Researcher: The target is an endonuclease/exonuclease/phosphatase domain-containing protein from the hookworm Ancylostoma, possibly just one domain of it. The binder is a nanobody.

Target sequence: MMTICTFNARTLASEASIEDLMVQARKIRYDVIGLTETRRHRPLNATFDTGEELFLGTCDSRGVGGVGVLVNTNLAMNIDSFEQLTTRIGRLRLRRCGSMLFLTVFVA

Starting nanobody: QVQLQESGGGLVQAGGSLRVSCAASGRTSSRDAYAWFRQAPGKEREFLAAMHYRGRASYGDSVRGRFTISRDYAKNSVDLQLDGLRPEDTAVYYCAAFSGYYHTTNEEYYDYWGQGTQVTVSS

Predicted structure:
Amino acid sequence: MMTICTFNARTLASEASIEDLMVQARKIRYDVIGLTETRRHRPLNATFDTGEELFLGTCDSRGVGGVGVLVNTNLAMNIDSFEQLTTRIGRLRLRRCGSMLFLTVFVA
Amino acid sequence: QVQLQESGGGLVQAGGSLRVSCAASGRTSSRDAYAWFRQAPGKEREFLAAMHYRGRASYGDSVRGRFTISRDYAKNSVDLQLDGLRPEDTAVYYCAAFSGYYHTTNEEYYDYWGQGTQVTVSS
């Protein structure tokens, strides 16, 4: 069973806010956390020393929107891609173990 | 303030190996992440590998299984072992550093860059 959560970040524009996200995420059980209102102007694909993978897209020129995903370590090898489709919609594709099939998770 | 100097580049035949090294000096931190990128003429800079202070490494898809990033504590360096080299690996190889508890494939986050070392792979 896969646990998918959503979280309105209100901002992930600073390193401090990313640190806070990780502290809170590590207190709960999750496989994927969808992130909204991340409000970053530069994208970020980060790998943490504990193995989590964070993908952050960008907001618009007014600083509105931004989406991302946080994938826990147990699924990091299953990540095929993350793509920001719009400033409010992201797509994470996961490979199924031992299969050519994909699981697609949309964040909105 | 960190200064980075790459070394170990050169000419090698296809199928061969090289080891490139990145010596870090200045105000280094145990929390620094180090990465290797490369850039071939006319191409965008490509992420190859990164390593955090706890030794966790990540690799780009094109080099996974062929390149190995490691620390050399005797030289105070972060090294990239290049095995199974192909002509398409010909590029300038750059070392970069970022102060954080994660590493990233996004080159724009790296604050410090070396001058690069040329690797040329002949067929």
């Amino acid at each position: 069973m896969m646990t998918i959560c959503t979280f309105n970040a209100r901002t992930l524009a600073s390193e401090a806010s990313i640190e806070d996200l990780m502290v809170q995420a590590r207190k709960i059980r999750y496989d994927v956390i969808g992130l909204t209102e991340t409000r970053r102007h530069r994208p970020l694909n980060a790998t943490f020393d504990t193995g989590e993978e964070l993908f952050l897209g960008t907001c618009d020129s007014r600083g509105v929107g931004g989406v991302g995903v946080l994938v826990n370590t147990n699924l990091a090898m299953n990540i095929d891609s993350f793509e920001q489709l719009t400033t409010r919609i992201g797509r994470l594709r996961l490979r199924r173990c031992g299969s050519m099939l994909f699981l697609t998770v949309f964040v909105a | 303030q960190v200064q980075l100097q790459e070394s170990g580049g050169g000419l090698v035949q296809a199928g061969g190996s090289l080891r490139v090294s990145c010596a870090a000096s200045g105000r280094t931190s145990s929390r620094d992440a180090y990465a290797w990128f490369r850039q071939a003429p006319g191409k965008e800079r490509e992420f190859l590998a990164a390593m955090h202070y706890r030794g966790r490494a990540s690799y780009g898809d094109s080099v996974r299984g062929r390149f190995t990033i490691s620390r050399d504590y005797a030289k105070n360096s972060v090294d990239l072992q290049l095995d199974g080299l192909r002509p398409e690996d010909t590029a300038v190889y750059y070392c970069a550093a970022f102060s954080g508890y994660y590493h990233t494939t996004n080159e724009e986050y790296y604050d410090y860059w070396g001058q690069g070392t040329q690797v040329t792979v002949s067929s």

Where is the site?

Modeller: It centres on the target's strand from L44 to F48, with R40, R42, P43 and D49 in flanking loops and E15 and E19 on a nearby helix. The nanobody's CDR3 runs along that strand. Numbering is sequential along each chain, without an antibody scheme. All structures and binding changes here are predictions, not measurements.

Researcher: The first step is Y109N in CDR3. The tyrosine hydrogen-bonds to the target's R40 and P43 backbone and rests against L44. What is your verdict?

Modeller: Strongly unfavourable; predicted binding drops sharply. The variant has no reliable placement on the target. Asparagine is probably too short to span the surface that tyrosine covers.

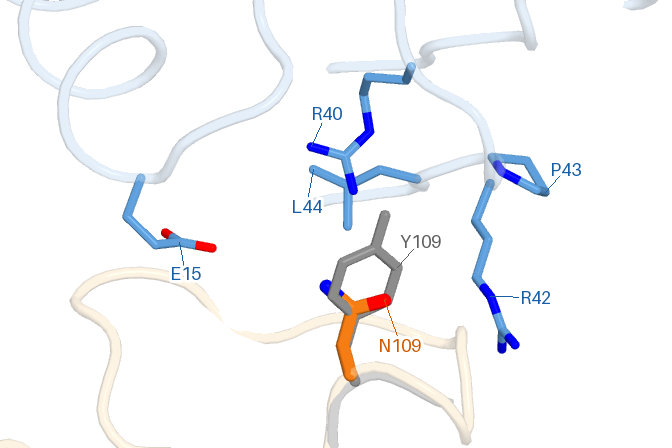
Y109N beside target R40, P43 and L44, with the old side chain gray, the new one orange and target residues blue. Throughout, dashed lines are the polar contacts of just the one model drawn; the discussion ignores those that don't recur across predictions.

Researcher: Explain what F98K does. This CDR3 phenylalanine only grazes the target's E15.

Modeller: It enhances predicted binding and becomes the baseline. K98 makes no lasting target contact. Binder N106 gains a hydrogen bond to the P43 backbone, while Y101 loses one to the E19 backbone. A positive charge may suit the acidic helix, but the contacts leave the gain unexplained.

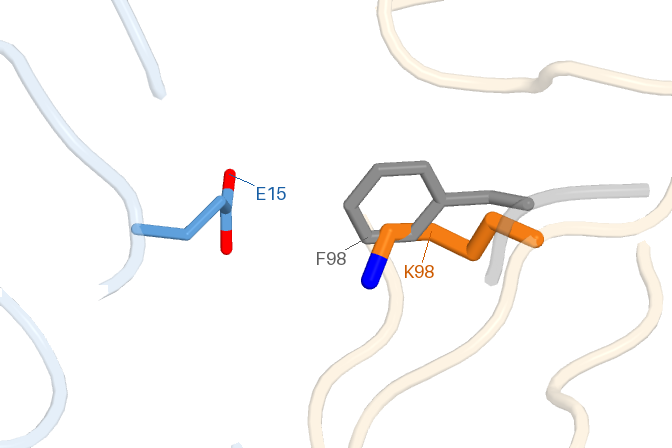
F98K with target E15.

Researcher: S58 in CDR2 brushes the target's T47. Is S58P expected to enhance or reduce affinity?

Modeller: It is expected to reduce it. Proline has no steady target contact. It removes a hydroxyl and constrains the backbone, either of which could matter.

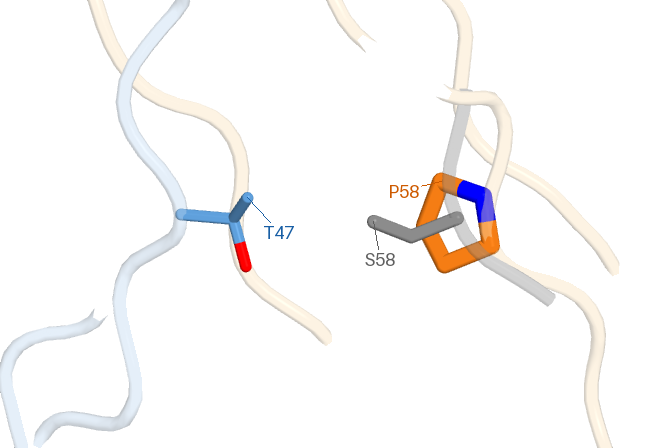
S58P with target T47.

Researcher: R56 in CDR2 hydrogen-bonds to the target's D49 backbone and lies against G51. What verdict for R56M?

Modeller: Neutral; predicted binding is about flat, so the baseline stays. Methionine keeps the G51 contact without the hydrogen bond, suggesting that bond contributes little.

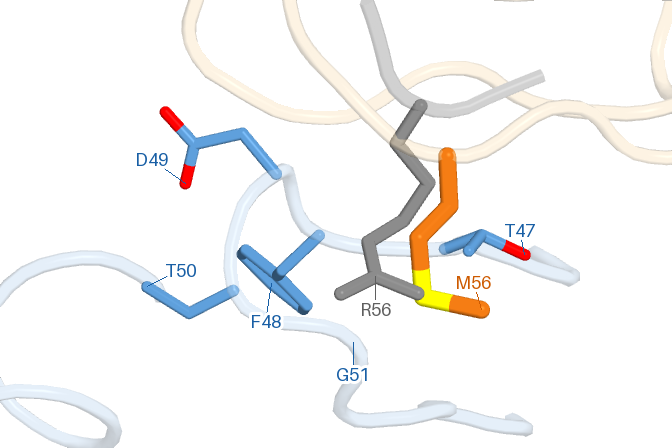
R56M with target D49 and G51.

Researcher: T104 in CDR3 sits against the target's L44 and hydrogen-bonds to the N45 backbone. What does T104A do?

Modeller: It impairs predicted binding. Alanine only skims L44, N45 and A46, and binder Y109 loses its hold on R40, P43 and L44. Threonine may therefore brace the loop as well as touching the target.

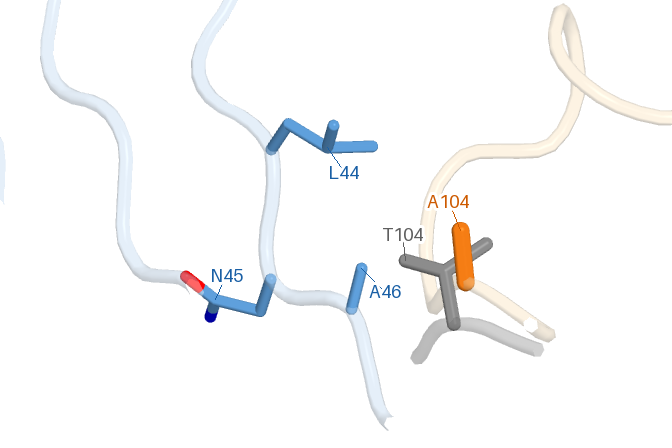
T104A with target L44, N45 and A46.

Researcher: Back at the serine that brushes T47, which way should S58I move affinity?

Modeller: It is expected to lower it. Isoleucine still makes only glancing contact with T47, so it apparently gives up the hydroxyl without gaining useful packing.

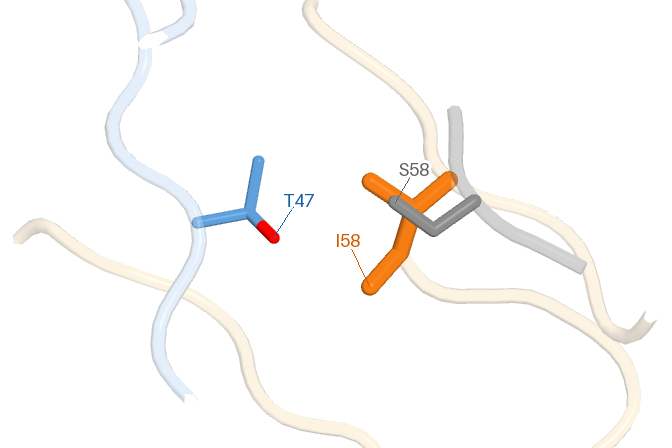
S58I with target T47.

Researcher: In the current baseline, CDR3's Y101 lies against the target's D49, and their backbones hydrogen-bond. How do you judge Y101H?

Modeller: Favourable; predicted binding goes up, and this is the new baseline. Histidine keeps the backbone bond and rests against E19. A smaller, polar ring may fit better between these acidic residues.

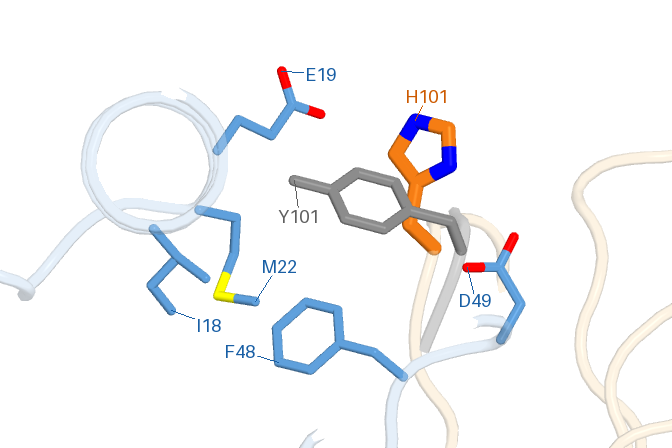
Y101H with target E19, F48 and D49.

Researcher: H103 in CDR3 contacts the target's T47 and pairs with it backbone to backbone. Explain the effect of H103P.

Modeller: It severely impairs predicted binding, leaving no dependable bound arrangement. Proline lacks a backbone NH and fits poorly within a strand, so it probably disrupts the pairing.

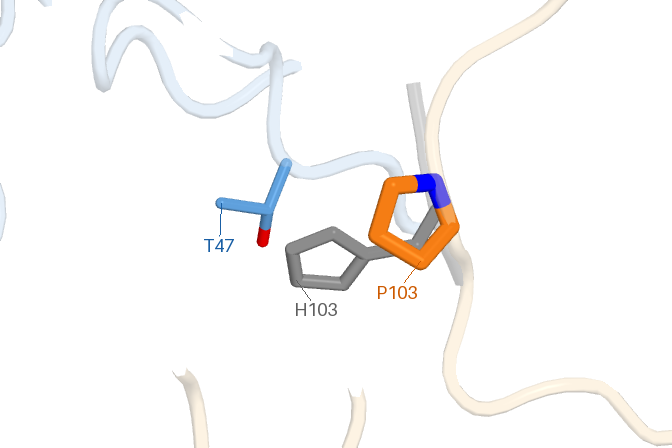
H103P laid onto the earlier design's pose, with target T47.

Researcher: Is Y109F expected to enhance or reduce affinity? The tyrosine still engages R40, P43 and L44.

Modeller: It is expected to reduce it. The ring stays against L44, but the hydrogen bonds to R40 and P43 disappear, and binder R56 leaves G51. That points to a role for the hydroxyl.

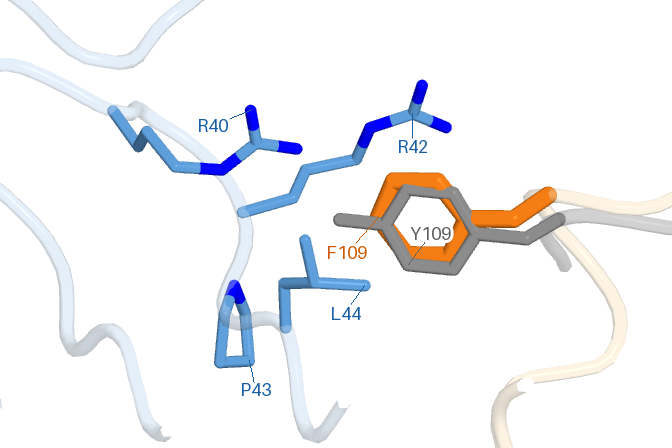
Y109F with target R40, P43 and L44.

Researcher: What verdict for H103Y, at the histidine paired with T47?

Modeller: Very unfavourable; predicted binding falls steeply. Tyrosine retains both the backbone bond and the packing with T47, so the contacts do not account for the loss.

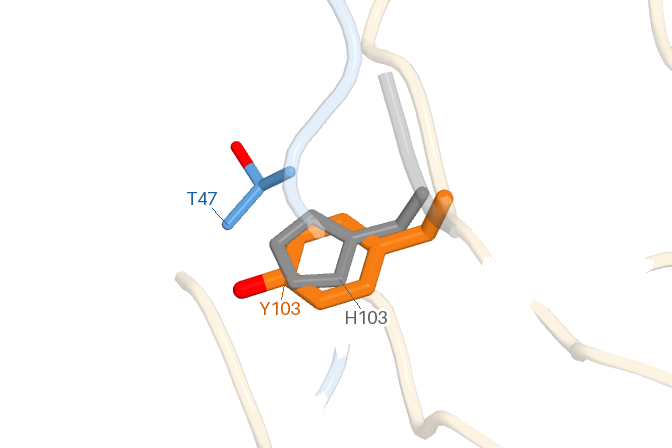
H103Y with target T47.

Researcher: And what does H103F do at that same T47 contact?

Modeller: It impairs predicted binding, though less than tyrosine does. The T47 contacts persist, and binder R56 regains its bond to the D49 backbone. Perhaps both larger rings fit less well than histidine, but the cause is unclear.

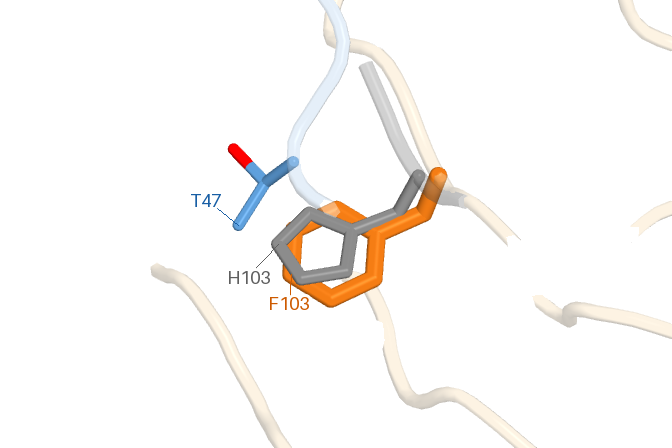
H103F with target T47.

Researcher: Y109R replaces the tyrosine touching R40, P43 and L44. Which direction is expected?

Modeller: Affinity is expected to fall. Arginine forms a salt bridge with the target's E15 but sits near the positive R40. Binder N106 picks up L44, while R56 loses G51. Repulsion and the loss of tyrosine's contacts plausibly outweigh the new bridge.

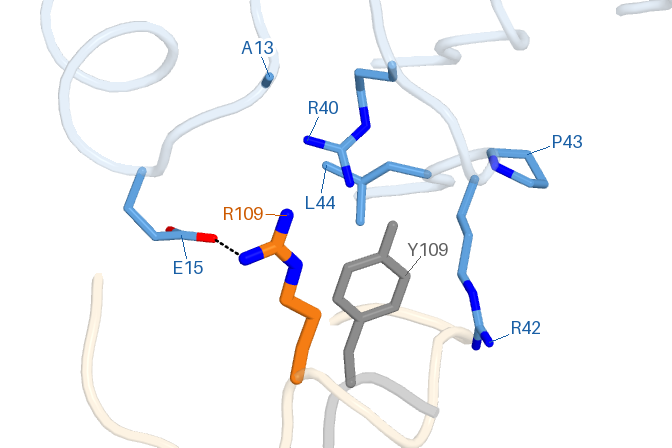
Y109R with target E15, R40 and L44.

Researcher: What is your verdict on S58L, where serine lightly touches T47?

Modeller: Strongly unfavourable; predicted binding goes far down. Leucine hardly meets T47, although binder R54 gains contact with D49 and Y109 bonds to the R42 backbone. The contacts do not explain so large a drop, but all three replacements suggest a preference for something small and polar.

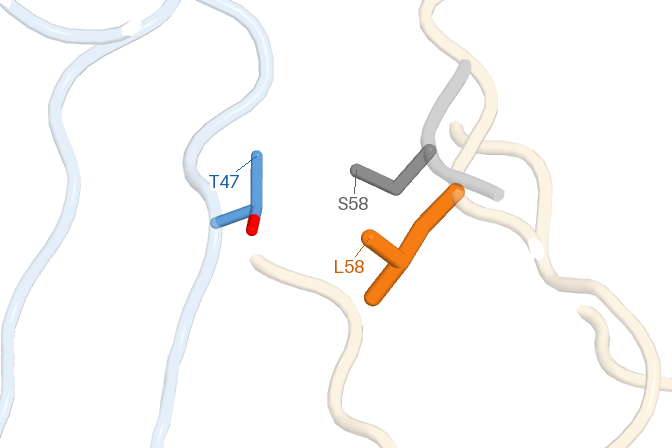
S58L with target T47.

Researcher: Explain what T104N does, given threonine's contacts with L44 and the N45 backbone.

Modeller: It greatly impairs predicted binding, and no convincing complex emerges. Asparagine can hydrogen-bond, but lacks threonine's compact branched shape. Together with alanine's result, this suggests that both shape and polarity matter.

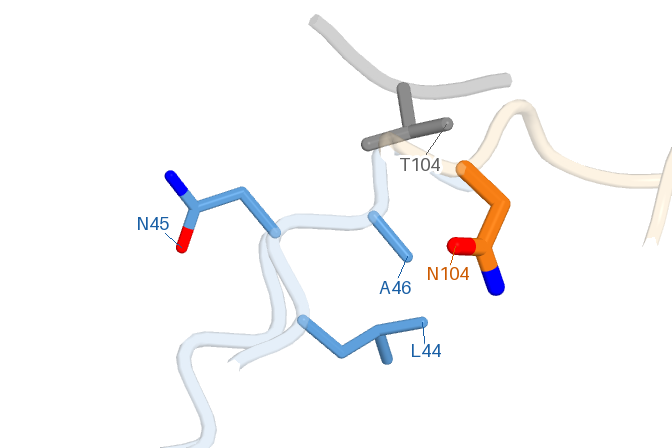
T104N with target L44, N45 and A46.

Researcher: R56 now just rests against G51. Is R56K expected to enhance or reduce affinity?

Modeller: Neither, so arginine stays. Lysine lies against T47 and forms a salt bridge with the target's E53. As with methionine, altered contacts make little difference, so this position seems tolerant.

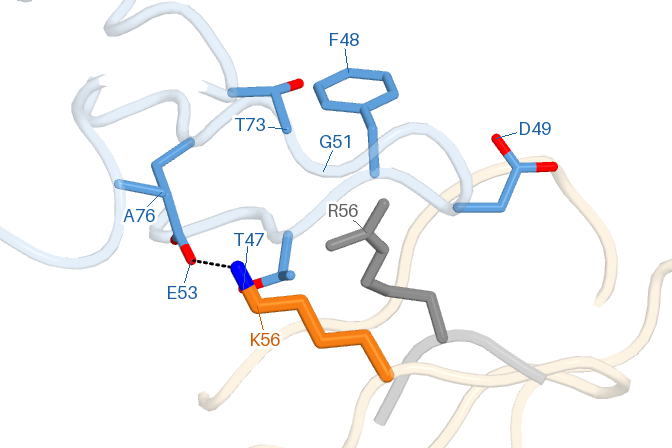
R56K with target T47, G51 and E53.

Researcher: E108 in CDR3 makes only faint contact with the target's R42. What verdict for E108W?

Modeller: Favourable; predicted binding rises, and the change joins the baseline. Tryptophan lies across R42 and P43 and hydrogen-bonds to the P43 backbone. Binder N106 swaps its backbone partner from P43 to N45, while Y109 gains packing with R40 and a bond to the R42 backbone. The broad ring probably suits the surface offered by arginine and proline.

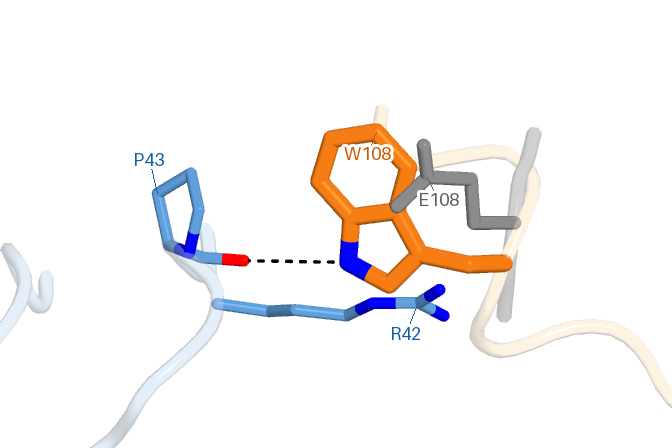
E108W with target R42 and P43.

Researcher: Y102 in CDR3 hydrogen-bonds to the target's E15 and nestles against E15, L44, A46 and F48. What does Y102F do?

Modeller: It impairs predicted binding. The ring keeps L44, A46 and F48 but loses E15. Binder T104 also loses its packing with L44, and Y109 with P43. The hydroxyl likely ties the loop to the helix.

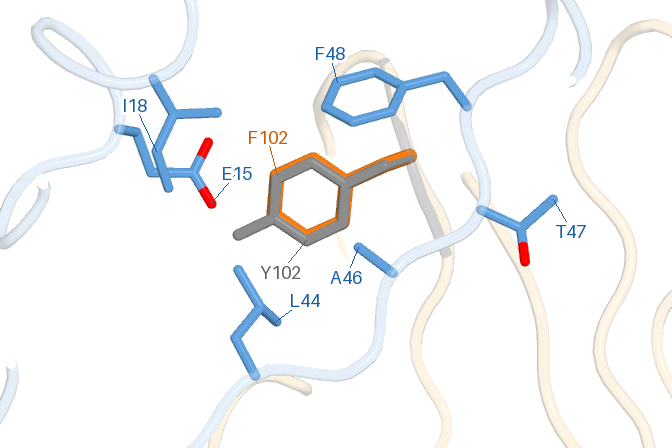
Y102F with target E15, L44, A46 and F48.

Researcher: With W108 alongside, Y109 lies against R40, P43 and L44 and hydrogen-bonds to R40 and the R42 and P43 backbones. Is Y109N expected to enhance or reduce affinity now?

Modeller: It is expected to reduce it, though less severely than before. Asparagine only brushes E15, R40 and L44. W108 may cushion the loss, but the baseline differs at other positions too.

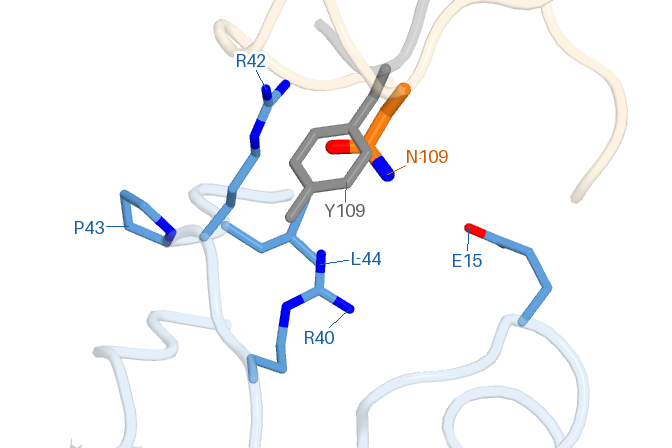
Y109N with target E15, R40, P43 and L44.

Researcher: Which design comes out best overall?

Modeller: The one carrying F98K, Y101H and E108W. It is predicted to bind far better than the start, with moderate confidence in the modelled interface.

Final nanobody: QVQLQESGGGLVQAGGSLRVSCAASGRTSSRDAYAWFRQAPGKEREFLAAMHYRGRASYGDSVRGRFTISRDYAKNSVDLQLDGLRPEDTAVYYCAAKSGHYHTTNEWYYDYWGQGTQVTVSS

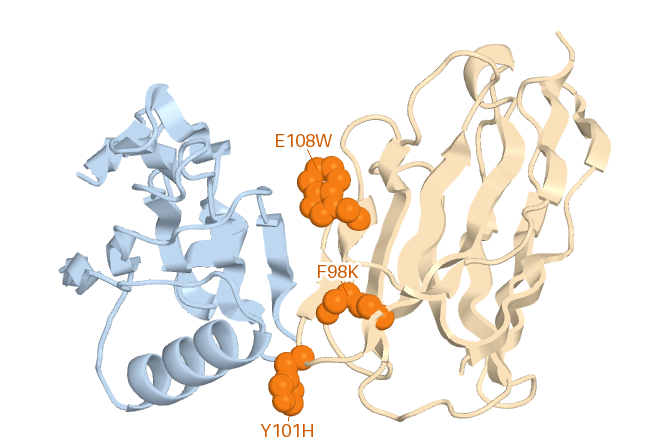
The final complex, with the target pale blue, the binder pale orange and side chains that differ from the start as orange spheres.

Researcher: What does this target want from a binder?

Modeller: The predictions favour a CDR3 that pairs along the target's strand, with binder H101, H103 and T105 making backbone bonds to D49, T47 and N45. Histidine does best among the residues tried at 101 and 103, and threonine at 104, against L44.

Around that pairing, they favour aromatic side chains that also hydrogen-bond: Y102 covering L44, A46 and F48 while reaching E15, W108 over R42 and P43, and Y109 between R40 and L44. Lysine is preferred to phenylalanine at 98, despite lacking steady contact. In CDR2, serine suits 58 and hydrogen-bonds to T47 in the final model, while 56 accepts arginine, lysine or methionine. Binder R31 and H52 meet E19 and D49, but remain untested.

The predictions argue against proline or larger rings at 103, proline or bulky hydrophobic residues at 58, and alanine or asparagine at 104. They also disfavour removing the hydroxyl from Y102 or Y109, shortening 109, or giving it a positive charge beside the target's R40.